# Redesigning a nanobody against holo-ACP synthase

The target is holo-ACP synthase from an unclassified Symploca.

Target sequence: MPISRALPNQILIGYDIQSIKELQSKSALLSSPNFFSEYERNYCLKKKEPTASFAGILCVKEAFIKAISGISGIPYFTFSDFEVRHSYNGRPKVLLKGHISQWCEARAIDIDVSISHSGGFAAATVLLYIKGNVCEKGKLCEE

Starting nanobody, numbered sequentially: QVQLQESGGGLVQAGGSLRLSCAASGNISSFYFVGWYRQAPGKEREFVAAISRAGVLNYADSVKGRFTISRDNAKNTVYLQMNSLKPEDTAVYYCASDFGEYWGQGTQVTVSS

Folding the sequences together gives this model.
Amino acid sequence: MPISRALPNQILIGYDIQSIKELQSKSALLSSPNFFSEYERNYCLKKKEPTASFAGILCVKEAFIKAISGISGIPYFTFSDFEVRHSYNGRPKVLLKGHISQWCEARAIDIDVSISHSGGFAAATVLLYIKGNVCEKGKLCEE
Amino acid sequence: QVQLQESGGGLVQAGGSLRLSCAASGNISSFYFVGWYRQAPGKEREFVAAISRAGVLNYADSVKGRFTISRDNAKNTVYLQMNSLKPEDTAVYYCASDFGEYWGQGTQVTVSS
């Protein structure tokens, strides 16, 4: 019995916080296709406080960048390549586009996100699961 | 209207060093992302390095360990320190903010073997 060794699973985390008031002073970015997809803009503009929704989505993109910053070979991207959508239960999810989508798929990266708002700020956490090699026994490698 | 201006390009021998500067006419700490991109003749523009608003540094694999990006908010300037230069680093280097909402004019870097 030799035991195959593979890279362990990795968990990476990113976190960001954004002043909603500060984002209001940068209203041109809210219409920029490099920052927000048409889907994200339409979603945010329907909300009671659109800029707060934009701030939450922007926090996800910043948190994502922080989470991947230690991984090699990051391709060129814009913020609209990290499209934030909300599932049927209201939880945010990230739909990746462009080269960053292919880059993440090639690395078997799974993504989870959470957004919160309080006190004039938005915050987000991004968690990445990077799966290690699977041993021939159908399980992650054991030592 | 935001203006970005690069400087510090030139000709250098392989193994040498250069420091690029990107001066902004506006408040550079107001950008969500300031980065360096490069384009060699006949190739697509590629990401080199960036600094986020929160100070998170990102590098392309091809330059990690050799290049260092930094920001001086008091001088309203972002720097790219390039060490251990290789002929394949030869390109026009562009400063860009917020994923290309604003671009500099570019500065030529030529690394001779």
């Amino acid at each position: 019995m030799p035991i195959s060794r593979a890279l362990p699973n990795q968990i990476l985390i990113g976190y960001d916080i954004q002043s909603i008031k500060e984002l209001q002073s940068k209203s041109a970015l809210l219409s920029s296709p490099n920052f927000f997809s048409e889907y994200e803009r339409n979603y945010c503009l329907k909300k009671k406080e659109p800029t707060a929704s934009f701030a939450g989505i922007l926090c996800v993109k910043e948190a994502f960048i922080k989470a991947i910053s230690g991984i090699s070979g990051i391709p060129y991207f814009t913020f609209s390549d990290f499209e934030v959508r909300h599932s049927y239960n209201g939880r945010p999810k990230v739909l990746l586009k462009g080269h960053i989508s292919q880059w993440c798929e090639a690395r078997a990266i799974d993504i989870d996100v959470s957004i919160s708002h309080s006190g004039g700020f938005a915050a987000a956490t991004v968690l990445l699961y990077i799966k290690g090699n699977v041993c021939e026994k159908g399980k992650l490698c054991e030592e | 209207q935001v203006q970005l201006q690069e400087s510090g390009g030139g000709l250098v021998q392989a193994g040498g060093s250069l420091r690029l500067s990107c001066a902004a006419s506006g408040n550079i700490s107001s950008f969500y992302f300031v980065g360096w991109y490069r384009q060699a003749p006949g190739k697509e523009r590629e990401f080199v390095a960036a600094i986020s608003r929160a100070g998170v540094l990102n590098y392309a694999d091809s330059v990690k360990g050799r290049f260092t990006i930094s920001r001086d908010n008091a001088k309203n300037t972002v720097y790219l320190q390039m060490n251990s230069l290789k002929p394949e680093d030869t390109a026009v280097y562009y400063c860009a903010s917020d994923f290309g909402e604003y671009w500099g004019q570019g500065t030529q870097v030529t690394v001779s073997s």

All structures and binding outcomes here are computed, not measured.

## Round 1

Problem: Judge the binder's F99T replacement in CDR3: does predicted binding drop?

Solution: Yes, it drops. F99 packs against target F35, F77, T78 and F79, and its backbone hydrogen-bonds to Y76. Threonine, in a different pose, meets A28, L29 and F35 and bonds to L29's backbone. It is probably too small to replace the ring.

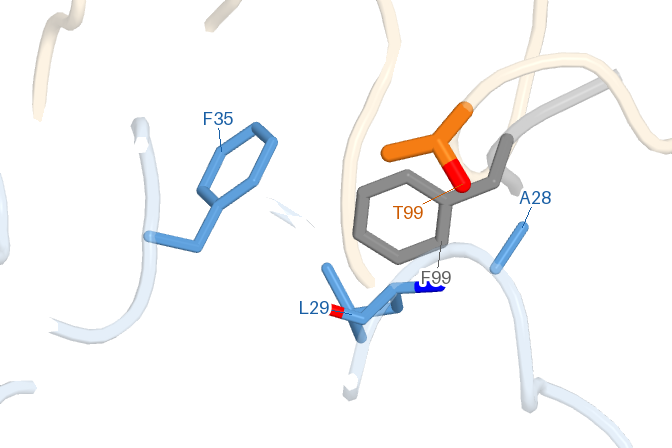
F99T by target A28, L29 and F35, with the old binder laid onto the new pose (old side chain gray, new orange, target blue). These views use one predicted model apiece and draw its polar contacts as dashes; the text counts only contacts that most of the models share.

## Round 2

Problem: A colleague expects F99L to bind more poorly than the running best. Does the prediction agree?

Solution: Yes, by a wide margin. No reliable pose emerges, so leucine's contacts are unknown. It is hydrophobic but lacks the flat face that may suit the target's phenylalanines.

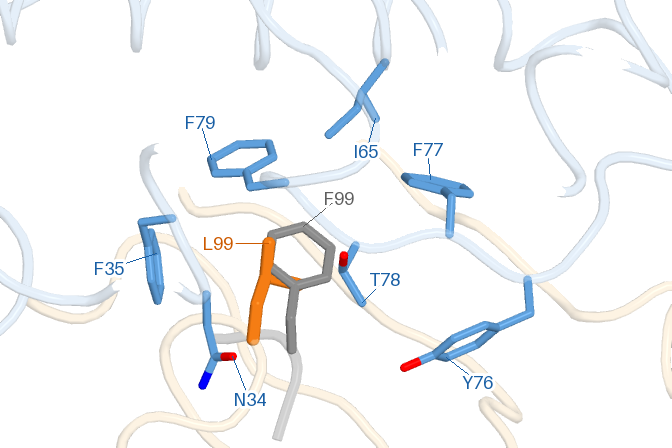
F99L near target F35, F77 and F79.

## Round 3

Problem: Is F99M predicted to improve on the running best?

Solution: No, it is a large step backward, again without a dependable pose. Flexible methionine seems a poor substitute for a rigid ring against target F35, F77 and F79.

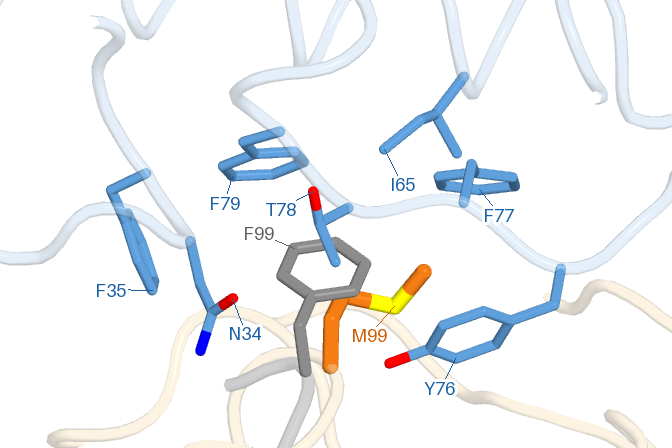
F99M laid onto the earlier pose, near target F35, F77 and F79.

## Round 4

Problem: If we swap in N58L in CDR2, does the modelled hold on the target change?

Solution: Yes, it holds on better. Asparagine rests against target S69, whereas leucine reaches I74 and F77, nonpolar partners that plausibly suit it. Binder Y32 also gains contact with target E62. N58L joins the running best.

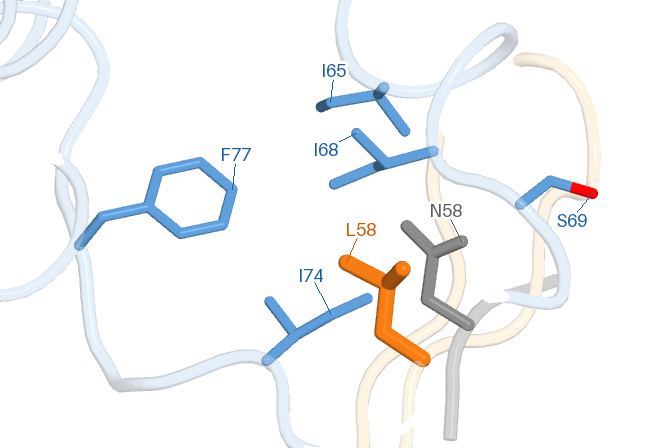
N58L near target S69, I74 and F77.

## Round 5

Problem: Judge F33Y in CDR1: does predicted binding drop?

Solution: Yes, it drops. In the running best, F33 has no consistent target contact, while tyrosine packs against target F79. That added contact does not explain the loss.

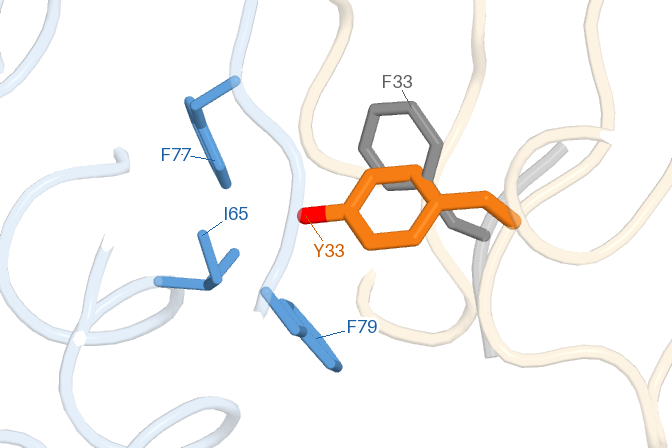
F33Y near target I65, F77 and F79.

## Round 6

Problem: Is Y59N in CDR2 predicted to bind more poorly than the running best?

Solution: No, binding is comparable. Tyrosine only grazes target I74, and asparagine grazes G73 and I74, so the ring seems to contribute little. Y59 stays.

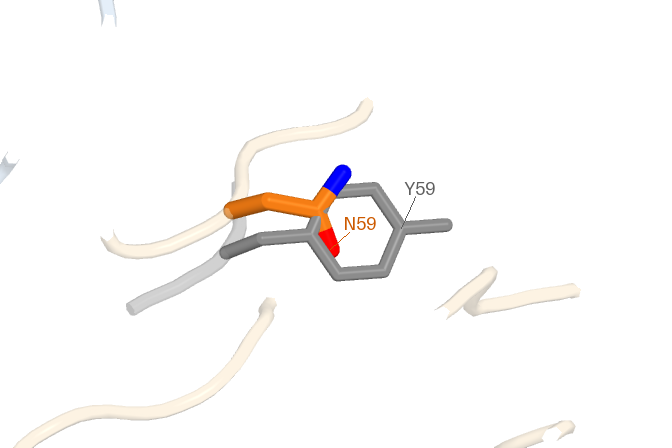
Y59N, with no target residue close enough to draw.

## Round 7

Problem: Does V56M in CDR2 improve predicted binding?

Solution: No, the two are roughly equal. Valine lies against target I65, K66 and S69. In a changed pose, the longer methionine meets I65, F77, T78 and F79, perhaps trading one patch for an equivalent one. V56 stays.

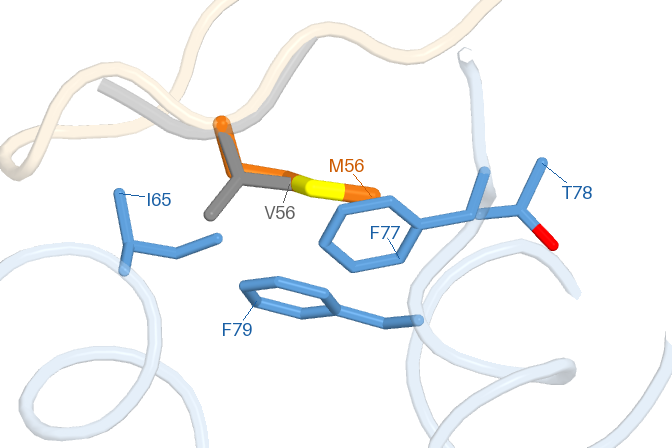
V56M by target I65, F77, T78 and F79, with the old binder laid onto the new pose.

## Round 8

Problem: If we swap in L58E on the binder, does its modelled hold change?

Solution: Yes, it loses hold badly, and no trustworthy pose remains. Leucine covers target I74 and F77, where burying a charged carboxylate would probably be costly.

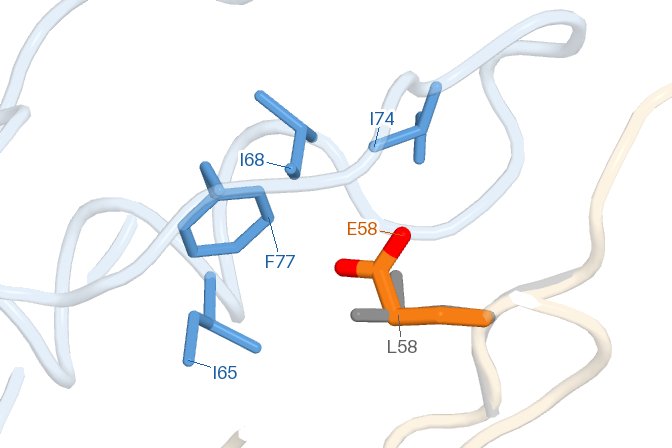
L58E laid onto the earlier pose, near target I74 and F77.

## Round 9

Problem: Judge Y59K: does predicted binding drop?

Solution: No, it holds steady. Like tyrosine, lysine merely brushes target I74. This position appears too peripheral for charge to matter, and Y59 stays.

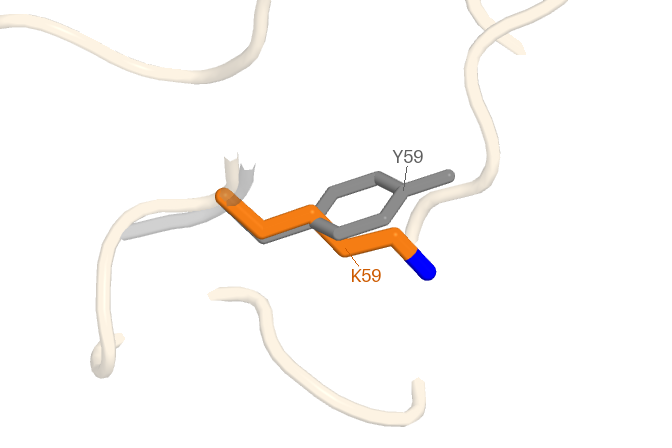
Y59K, with the old binder laid onto the new pose and no target residue close enough to draw.

## Round 10

Problem: A colleague expects G100L in CDR3 to bind more poorly. Does the prediction agree?

Solution: Yes, it does. Glycine makes no lasting target contact, and leucine only skims target Y76. The contacts leave the loss unexplained, though the loop may need glycine's backbone freedom.

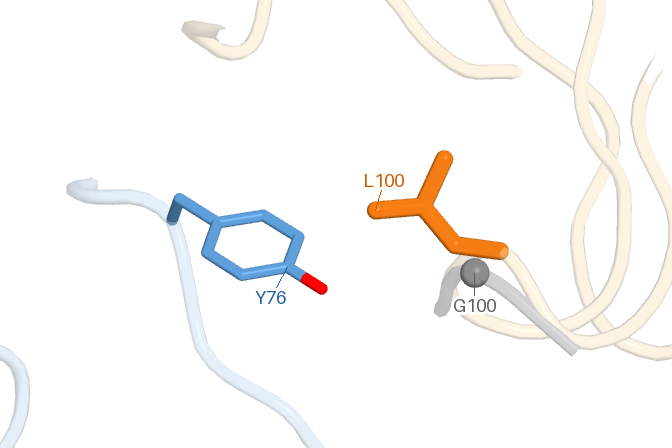
G100L near target Y76.

## Round 11

Problem: Is E101L in CDR3 predicted to improve on the running best?

Solution: Yes, it is an improvement. Glutamate hydrogen-bonds to target S32, while leucine packs against A28 and L29 on a target helix. Covering these nonpolar side chains apparently outweighs losing both that bond and binder Y37's contact with target Y76. E101L is carried forward.

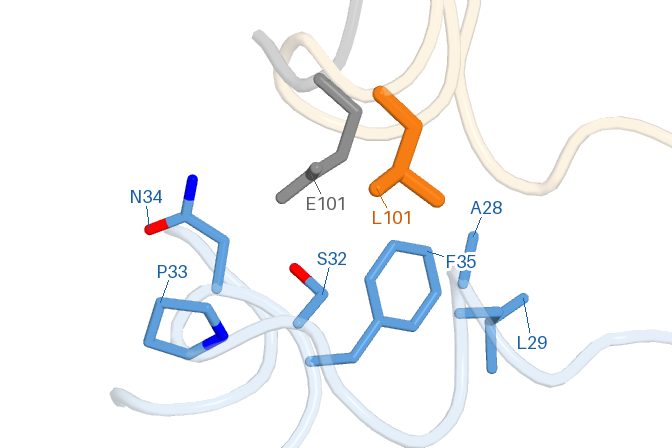
E101L near target A28, L29 and S32.

## Round 12

Problem: If we swap in S30K in CDR1, does the modelled hold change?

Solution: Not really. Serine and lysine both make only glancing contact with target K26, and the added charge finds no salt bridge. S30 stays.

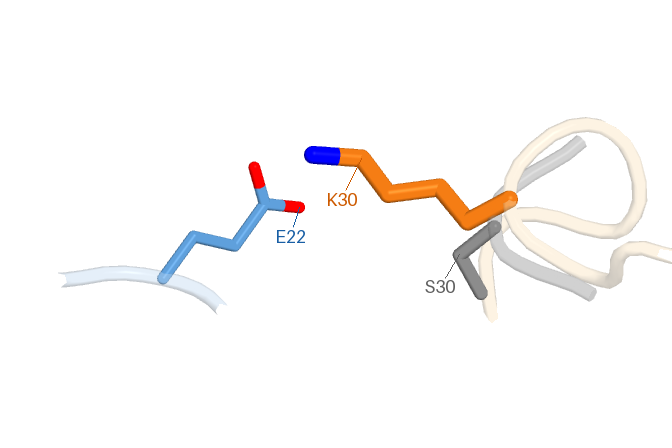
S30K near target E22.

## Round 13

Problem: Judge S52F in CDR2: does predicted binding drop?

Solution: No, it climbs. Serine hardly reaches target I65, but phenylalanine packs against I65, F77 and F79, probably filling a hydrophobic space. Its neighbours adjust: binder F33 leaves target F77 and F79, which it touches by this stage, for Y76, and binder L58 releases target F77. S52F enters the running best.

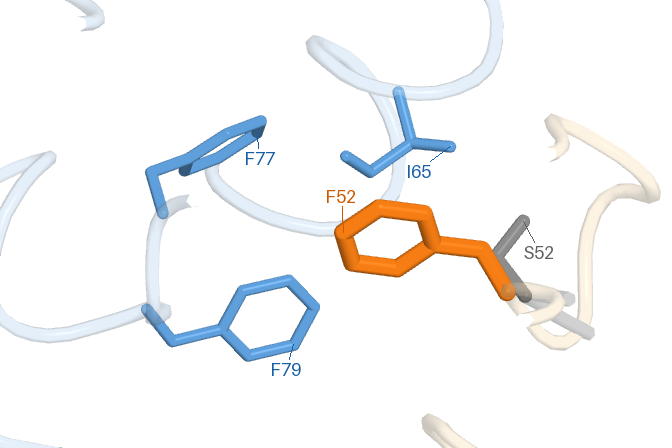
S52F near target I65, F77 and F79.

## Round 14

Problem: Is F99Y predicted to bind more poorly than the running best?

Solution: No, binding is comparable. F99 now packs against target N34, F35, T78 and F79, with a backbone hydrogen bond to N34. Tyrosine keeps that packing, adds Y76 and bonds to F77's backbone instead. Binder R53 loses its salt bridge to target E62, which may cancel any gain. F99 stays.

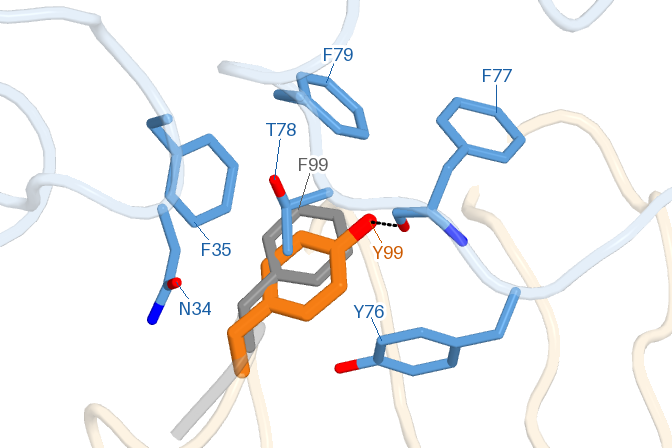
F99Y near target N34, F35, F77 and F79.

## Round 15

Problem: Is F99L predicted to improve on the present running best?

Solution: No, it is a step backward, though smaller than in round 2. Leucine keeps phenylalanine's packing partners and its backbone bond to target N34, and binder S30 gains a backbone bond to target K26. These contacts do not explain the decline, but all the replacements at 99 suggest a preference for an aromatic ring.

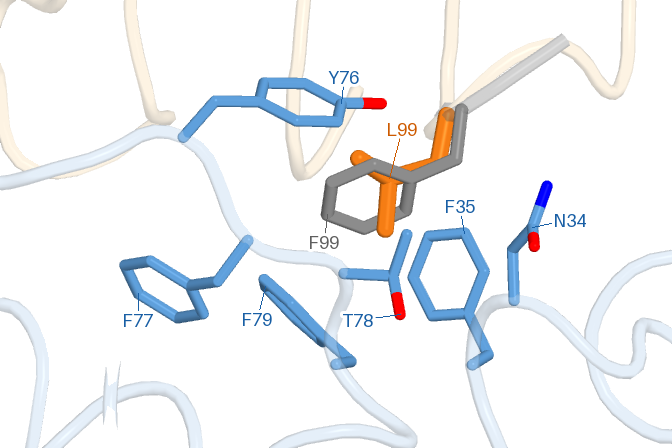
F99L near target N34, F35, T78 and F79.

## Round 16

Problem: If we swap in L58I on the binder, does its modelled hold change?

Solution: Not really. Leucine now sits against target I74 and Y76, and so does isoleucine. Hydrophobic character seems to matter more here than branching. Leucine stays.

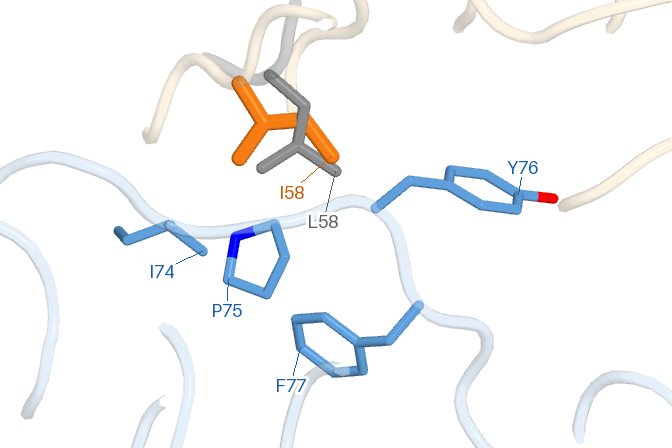
L58I near target I74 and Y76.

## Round 17

Problem: Judge D98K in CDR3: does predicted binding drop?

Solution: Yes, sharply, and the complex has no credible pose. Aspartate packs against target F35. Lysine is longer and oppositely charged, so it might crowd the site or repel nearby target K26.

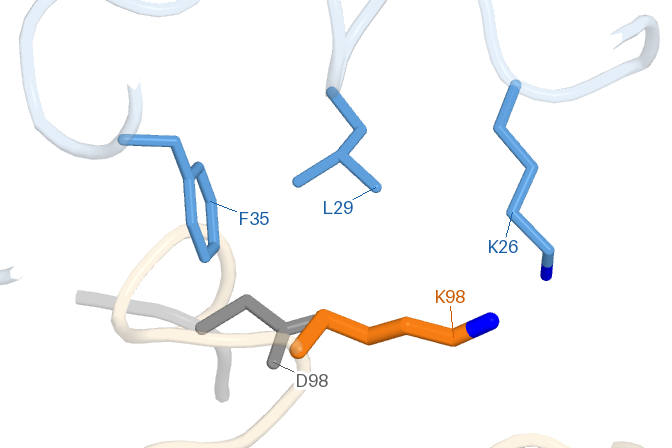
D98K near target K26, L29 and F35.

## Round 18

Problem: A colleague expects Y32L in CDR1 to bind more poorly. Does the prediction agree?

Solution: Yes, far more poorly. Tyrosine hydrogen-bonds to target Q18 and packs against target L29, F35, L58, E62 and F79. Leucine retains only F35 and E62, and binder F52 loses target F77. Both the ring's reach and its hydroxyl may matter, but this replacement cannot separate them.

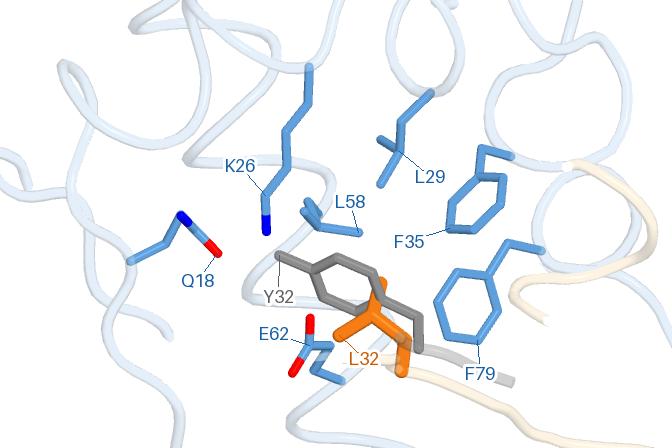
Y32L near target Q18, L29, F35, L58, E62 and F79.

## The best design and what the target wants

The overall best carries N58L, E101L and S52F. It has a confidently modelled interface and is predicted to bind far better than the starting nanobody.

Final sequence: QVQLQESGGGLVQAGGSLRLSCAASGNISSFYFVGWYRQAPGKEREFVAAIFRAGVLLYADSVKGRFTISRDNAKNTVYLQMNSLKPEDTAVYYCASDFGLYWGQGTQVTVSS

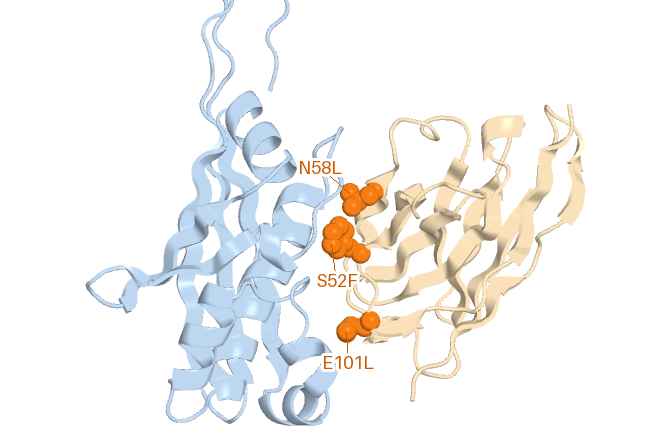
The final complex, with the target pale blue, the binder pale orange and the changed side chains as orange spheres.

The predictions favor three aromatic binder residues around target F79. Tyrosine at 32 also reaches target Q18 and F35, phenylalanine at 52 covers I65 and F77, and phenylalanine or tyrosine at 99 lies against N34, F35 and T78.

Around this core they favor nonpolar side chains: leucine or isoleucine at 58 for target I74 and Y76, and leucine at 101 for target A28 and L29. They also favor keeping binder F33, D98 and G100. Binder R53 forms a salt bridge with target E62, though its value is not tested alone. Positions 30, 56 and 59 tolerate the replacements tried, without gain.

The predictions weigh most heavily against leucine at 32, glutamate at 58, lysine at 98 and the non-aromatic residues tried at 99. Tyrosine at 33 and leucine at 100 are also best avoided.